Client: My target is the dimerisation domain-containing glutamyl-tRNA reductase protein from Planctomycetota: MAKRSSYQQRVIRNYYRNQDTIMLQRLGDLVTDLYLAEGKPRARLWQRVAGALEKLKVPKKQVEHLVASDNPTLVANLLKQLLSEQ

The starting binder is a nanobody: QVQLQESGGGLVQPGGSLRLSCAASGFNSPKTLESWVRQAPGEGREWVSVIRLKDGATYYVDSVKGRFTIARDNVKNTLYLLMDSLKSDDTAVYYCAKLTFDLRRGYGEYWGQGTQVTVSS

Predicted complex (target, then binder):
């Protein structure tokens, strides 16, 4: 099997790092919208938040707890933690 | 640095009015939220109202709709909460809070020290 070059390995690492950054930025957008939303739009935003958290590998039980809380501050605190780990 | 300082609290009678102010300096971004959060003794924090700096979109908790107005003076960087038709249930410490998100600066959450609002006859 052909091994990847050093350049190809750097491009692959940058792609995965960029995917996490994109999802964290999307989560930030969702959190700001969540603070402003009510009713059915808020419920839909929570589903989008749940999806983003799952893609960021947040444990499913924690995601379910956050959604059930209906407290966007808890998601904002988690986002703060995730951003500090980069 | 982001610094938040609230003022304008006090003792009022039911049906009265107050205007809270928050001098809110520091970093802003299109995603910045500024808000009023209240906490009554023995209770958790309640998000009373939120404004997004980008477009001025607002949120109000149901218990204050039609009575409270959030506003921002972008020249003075001052956040206001105009409170009308005050009720005893509005008695709480009111905090100004600022949430910022920026890819370079990260996520920031900043709080003032709070101002007491007491509604009593």
């Amino acid at each position: 099997m052909a091994k990847r070059s050093s350049y190809q390995q750097r491009v692959i690492r940058n792609y995965y790092r960029n995917q996490d950054t994109i999802m964290l930025q999307r989560l930030g957008d969702l959190v700001t919208d969540l603070y402003l939303a009510e009713g059915k739009p808020r419920a839909r935003l929570w589903q989008r938040v749940a999806g983003a958290l799952e893609k960021l590998k947040v444990p499913k039980k924690q995601v379910e707890h956050l959604v059930a809380s209906d407290n966007p501050t808890l998601v904002a605190n988690l986002l703060k933690q995730l951003l500090s780990e980069q | 640095q982001v610094q938040l300082q609230e003022s304008g609290g006090g003792l009022v009678q039911p049906g009265g009015s107050l205007r809270l102010s928050c001098a809110a300096s520091g970093f802003n971004s299109p995603k910045t939220l500024e808000s009023w959060v209240r906490q009554a003794p023995g209770e958790g924090r309640e998000w009373v109202s939120v404004i997004r700096l980008k477009d001025g979109a607002t949120y109000y908790v149901d218990s204050v709709k039609g009575r409270f107005t959030i506003a921002r003076d972008n020249v003075k960087n001052t956040l206001y909460l105009l409170m009308d038709s005050l009720k005893s249930d509005d008695t709480a410490v009111y905090y100004c809070a600022k949430l910022t998100f920026d890819l370079r600066r990260g996520y920031g959450e900043y709080w003032g020290q709070g101002t007491q609002v007491t509604v009593s006859s």

Where do they meet?

Consultant: At a mostly helical site. With each chain numbered sequentially, binder Leu33, Trp47, Val50, Tyr59 and Leu99 cover a patch around target Tyr35 and Leu36. Binder Lys31, Arg52 and Lys65 form salt bridges with target Asp29, Asp33 and Glu38, respectively. The binder's CDR3 loop reaches the helical stretches around target Gln25 and Leu79. Nothing here is measured; all structures and outcomes are predicted.

Client: Is binding gained or reduced with Y59V, L99V and F101Q?

Consultant: Greatly reduced, by prediction. Originally, binder Tyr59 rests against target Leu36 and Glu38, binder Leu99 against target Tyr35, and binder Phe101 against target Gln25, Gly28 and Leu79. The variant cannot be placed reliably. Lost nonpolar surface may be the cause, but no single mutation can be blamed.

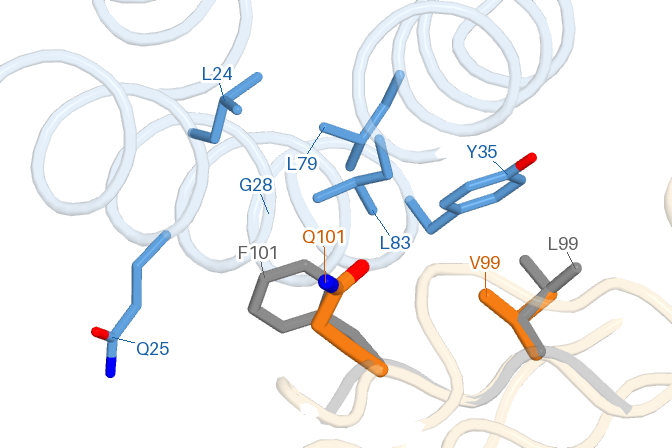
F101Q and L99V overlaid on the earlier pose near target Gln25, Tyr35 and Leu79, with old side chains gray, new ones orange and target residues blue. Throughout, dashed lines are the polar contacts of just the one model drawn; the discussion ignores those that don't recur across predictions.

Client: After R52Y, does the binder attach better than before?

Consultant: No, it is predicted to attach far less well. Arg52, in CDR2, pairs with target Asp33 and lies against Leu36. Tyrosine cannot supply that positive charge, which may be why no convincing complex emerges.

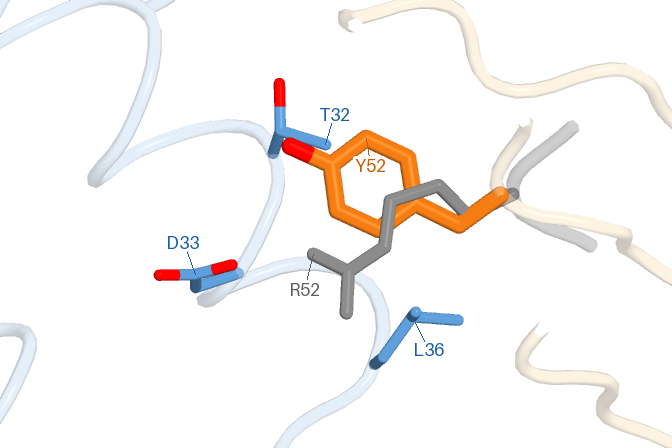
R52Y beside target Thr32, Asp33 and Leu36.

Client: Suppose Y59E, F101M and Y107T are introduced. What happens to binding?

Consultant: It probably weakens sharply, and the binding geometry is uncertain. Three aromatic rings go, including that of binder Tyr107, which lies on target Ala76 and Lys80. Binder Glu59 might also repel target Glu38.

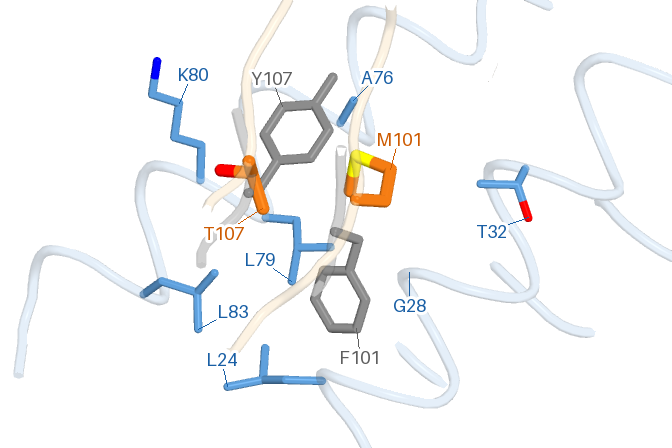
F101M and Y107T near target Gly28, Ala76, Leu79 and Lys80.

Client: How does a variant with K31F, A57R and Y107F compare with the current lead?

Consultant: It probably underperforms, and has no dependable pose. Binder position 31 loses the charge that pairs with target Asp29, a bulky arginine replaces an alanine that only grazes target Leu36, and binder position 107 loses its hydroxyl. This step cannot separate their effects.

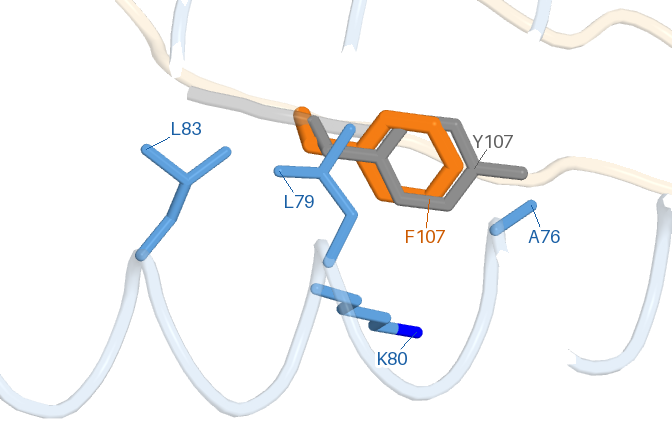
Y107F overlaid on the earlier pose, near target Ala76, Leu79, Lys80 and Leu83.

Client: Does the L33F variant lose or gain affinity?

Consultant: It loses a great deal of predicted affinity. Leu33, in CDR1, fits against target Thr32 and Tyr35. Phenylalanine is also hydrophobic, so its larger, rigid ring may be the problem, though there is no trustworthy structure to confirm crowding.

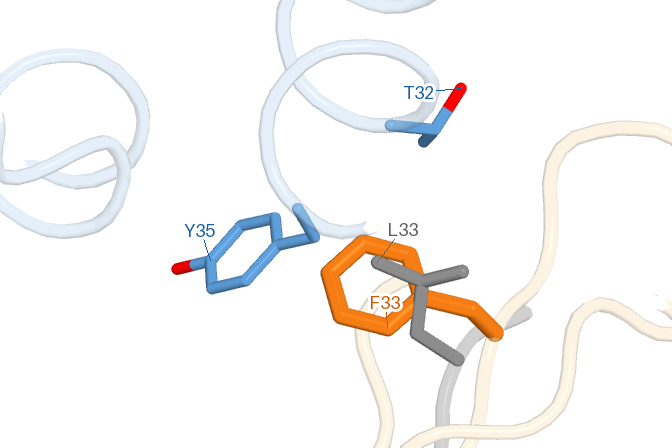
L33F beside target Thr32 and Tyr35.

Client: Tell me what K31R does to affinity.

Consultant: It raises predicted affinity, and this variant replaces the starting design as the current lead. Arg31 keeps the salt bridge and packing with target Asp29 while also reaching Gln25 and Gly28. Binder Arg52 gains a hydrogen bond to target Thr32. Arginine's longer reach and flat tip probably cover more of the helix with the same charge.

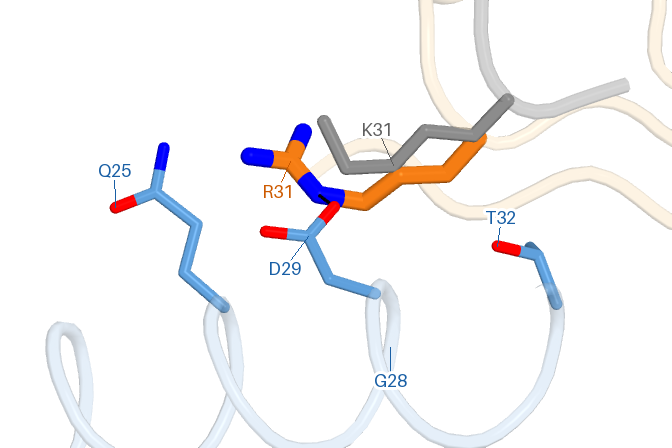
K31R near target Gln25, Gly28, Asp29 and Thr32.

Client: With Arg31 carried forward, is binding gained or reduced by A57S, T100G and R105E?

Consultant: Reduced, in the prediction. Binder Ser57 now meets target Leu36, but binder Phe101 leaves target Gly28. Binder positions 100 and 105 have no lasting target contact before or after. Glycine might loosen CDR3, or the charge reversal might suit this acidic site poorly.

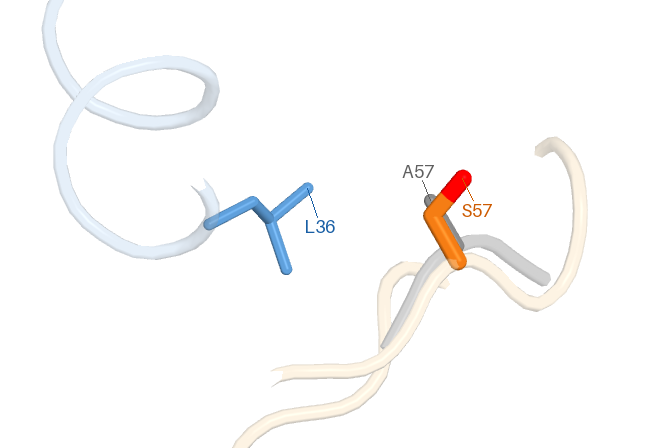
A57S beside target Leu36.

Client: Does the binder attach better after R31S, L33S and Y107Q?

Consultant: No, it is expected to attach much less well, with no clear bound arrangement. The short serines probably replace neither the salt bridge to target Asp29 nor the packing on Thr32 and Tyr35. Glutamine also removes the ring facing target Ala76 and Lys80.

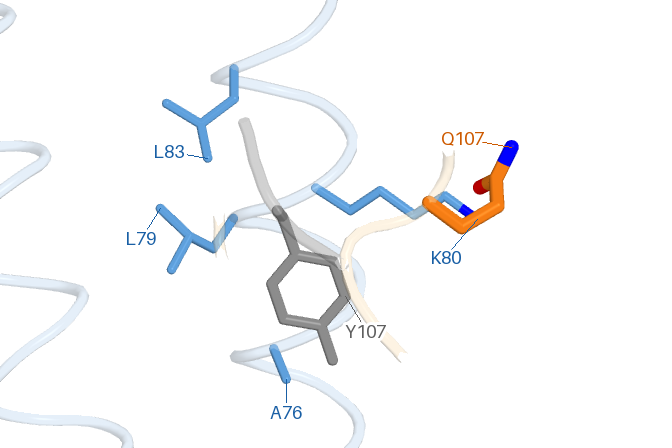
Y107Q overlaid on the earlier pose, near target Ala76, Leu79, Lys80 and Leu83.

Client: Suppose R52H, Y59F and L103K go in. What happens?

Consultant: Binding probably weakens greatly, and the pose is unresolved. Histidine is shorter than arginine and mostly neutral, so it is unlikely to keep binder Arg52's bonds to target Thr32 and Asp33. Binder Tyr59 also loses its hydroxyl, and a charge replaces Leu103, which in the current lead touches target Gln25.

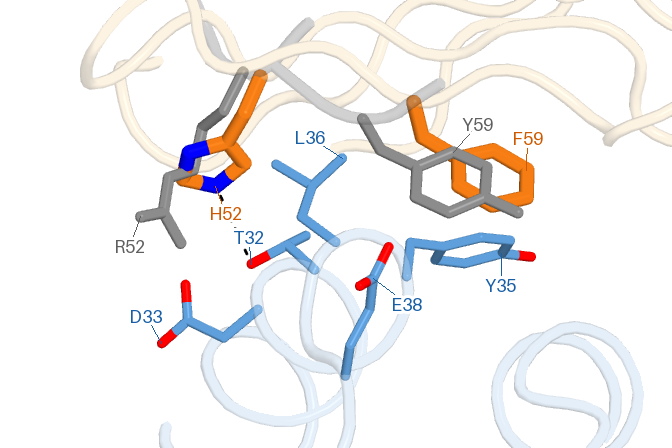
R52H and Y59F near target Thr32, Asp33, Leu36 and Glu38.

Client: Evaluate L103Q against the current lead.

Consultant: It probably underperforms. Binder Leu103 lies against target Gln25, whereas the glutamine rests on target Thr21. The two side chains are similar in size, which suggests that this position prefers a nonpolar one.

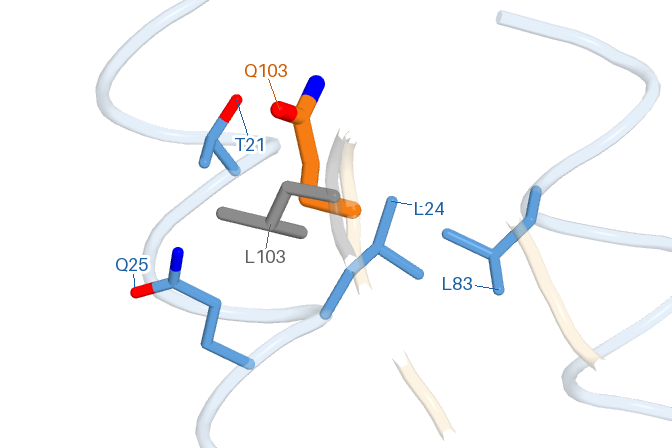
L103Q near target Thr21, Leu24, Gln25 and Leu83.

Client: Does the variant with L103I, R105L and Y107F lose or gain affinity?

Consultant: It makes a large predicted gain and becomes the current lead. Where binder Leu103 meets target Gln25, Ile103 also reaches target Thr21, Leu24 and Leu83, and its backbone hydrogen-bonds to Gln25. Binder Phe107 keeps target Lys80 and trades Ala76 for Leu24, Leu79 and Leu83. Binder position 105 still makes no stable contact.

Binder Phe101 adds a backbone hydrogen bond to target Gln25 and packing on Val31 and Thr32. Meanwhile, binder Arg31 loses some packing but keeps its salt bridge, and binder Leu99 leaves target Tyr35. CDR3 seems to settle onto the target's leucine cluster, but the credit belongs to the mutations as a set. Y107F also appears in an earlier, weaker combination.

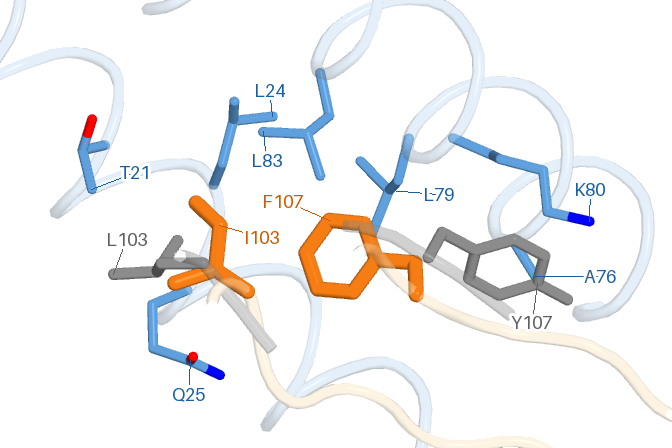
L103I and Y107F near target Leu24, Gln25, Leu79 and Leu83.

Client: With those three carried forward, what do Y59F, F107V and E109Q do to affinity?

Consultant: They lower computed affinity. Binder Phe59 keeps tyrosine's partners, and Gln109 gains a hydrogen bond to target Asn77. However, binder Val107 holds only target Leu79 and Leu83, losing Leu24 and Lys80. The smaller side chain is a plausible cause, though it is not tested alone.

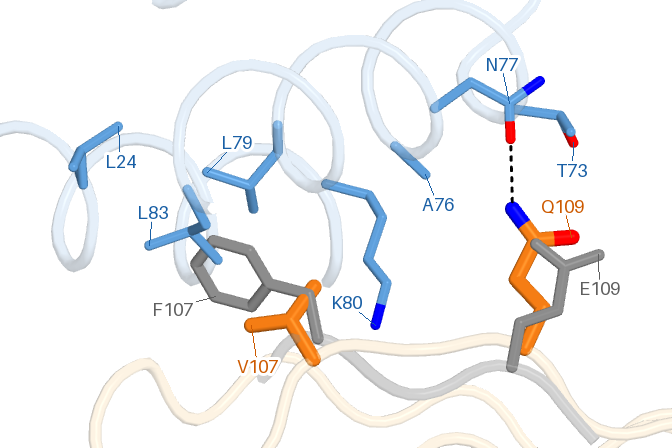
F107V and E109Q near target Leu24, Asn77, Leu79, Lys80 and Leu83.

Client: Is binding gained or reduced with R31Y, A57I and E109D?

Consultant: Predicted binding is greatly reduced. Binder Tyr31 still touches target Gln25 but has no salt bridge to Asp29. Binder Ile57 finds no steady partner, and Phe107 slips off target Leu83. A new salt bridge from binder Asp109 to target Lys80 apparently cannot compensate.

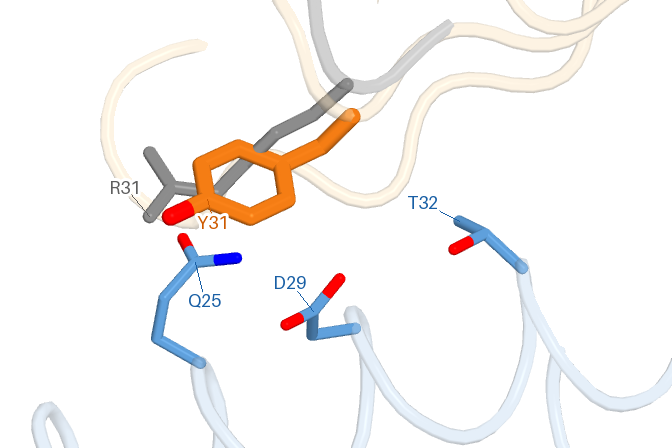
R31Y near target Gln25, Asp29 and Thr32.

Client: After I103K, does the binder attach better?

Consultant: No, modelled attachment is far weaker. Binder Lys103 only brushes target Gln25, giving up isoleucine's packing and backbone hydrogen bond. Binder Phe101 and Arg52 lose their hydrogen bonds too. A charged side chain probably cannot settle against target Leu24 and Leu83.

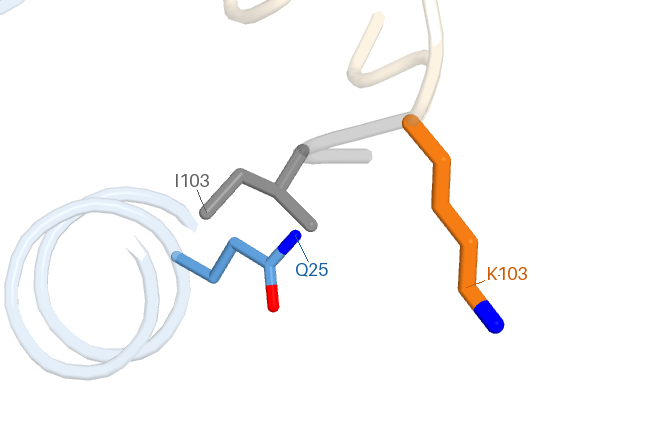
I103K beside target Gln25, with the old binder overlaid on the new pose.

Client: Suppose D102L is introduced. What happens to binding?

Consultant: It probably weakens a great deal. Binder Asp102 scarcely meets target Gln25 and leucine makes no lasting contact, so direct contacts do not explain it. Neighbouring Phe101 loses its hydrogen bond to target Gln25 and its packing on Tyr35, suggesting that aspartate supports the loop's shape.

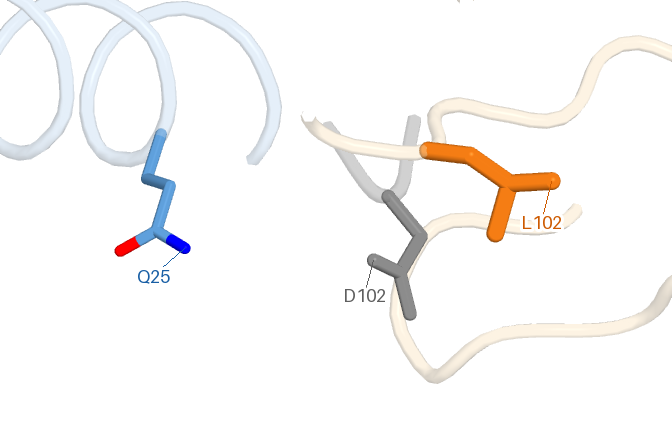
D102L beside target Gln25.

Client: How does I103H compare with the current lead?

Consultant: It probably underperforms by a wide margin. Binder His103 still lies on target Gln25, but loses the backbone hydrogen bond and the contacts with target Thr21, Leu24 and Leu83. Binder Phe107 also leaves target Leu83. A flat, polar ring seems a poor substitute for a branched hydrocarbon here.

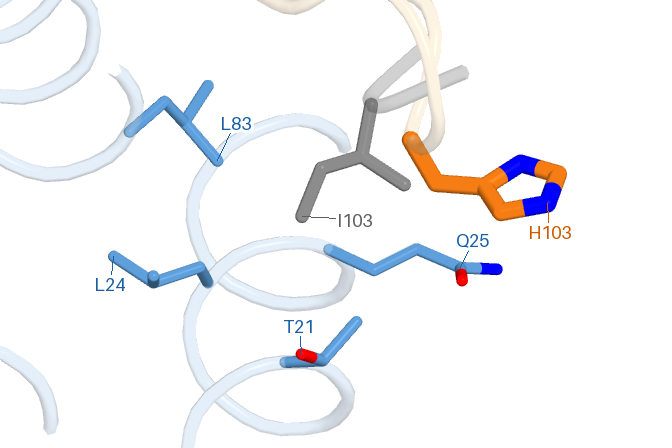
I103H near target Thr21, Leu24, Gln25 and Leu83.

Client: Does combining R31Y, A57R and I103G lose or gain affinity?

Consultant: A large loss is predicted, and the variant has no reliable placement. Tyrosine removes the charge facing target Asp29, glycine removes the side chain covering target Leu24 and Leu83, and arginine adds bulk near target Leu36. Any of them could contribute.

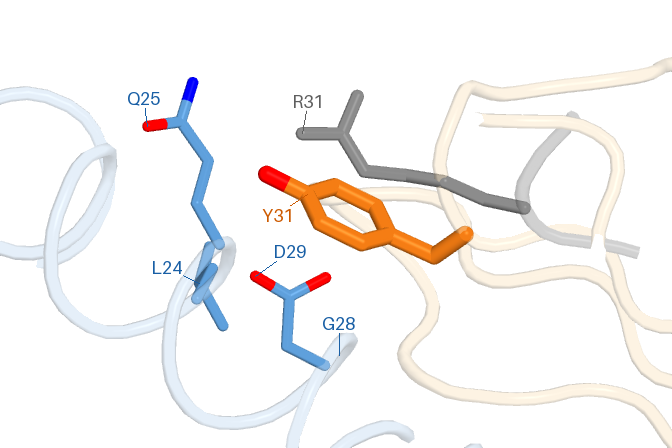
R31Y near target Leu24, Gln25, Gly28 and Asp29.

Client: Which design is best overall?

Consultant: The one carrying K31R, L103I, R105L and Y107F. It is predicted to bind far better than the start, with a confidently modelled interface: QVQLQESGGGLVQPGGSLRLSCAASGFNSPRTLESWVRQAPGEGREWVSVIRLKDGATYYVDSVKGRFTIARDNVKNTLYLLMDSLKSDDTAVYYCAKLTFDIRLGFGEYWGQGTQVTVSS

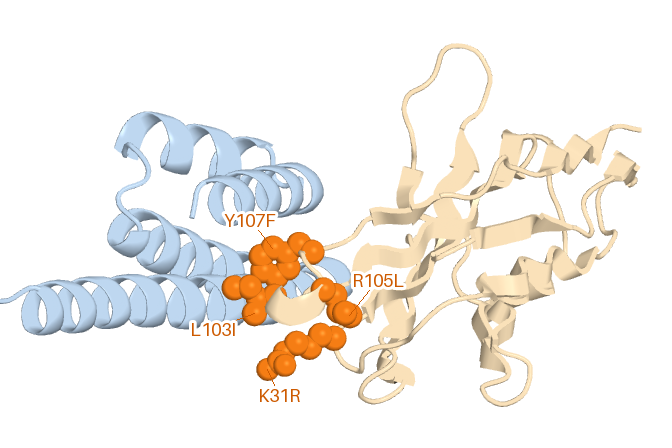
The final complex, with the target pale blue, the binder pale orange and side chains that differ from the start as orange spheres.

Client: What does this target want from a binder?

Consultant: The predictions favor positive charge facing its aspartates and well-fitted nonpolar groups facing its leucines. That means arginine at binder positions 31 and 52, paired with target Asp29 and Asp33, and leucine at binder position 33 against target Thr32 and Tyr35. Binder Trp47, Val50 and Tyr59 also cover the Tyr35 and Leu36 patch, though none is tested alone.

In CDR3, they favor Phe101, Ile103 and Phe107. The first two hydrogen-bond through their backbones to target Gln25, and the last two share target Leu24 and Leu83. Binder Asp102 appears worth keeping despite its slight contact.

The predictions argue against removing either arginine's charge, putting a larger ring at position 33, placing polar or charged side chains at 103, or swapping Asp102 for leucine. Replacing the rings at 101 and 107 also looks unfavorable, although that evidence comes only from combined mutations.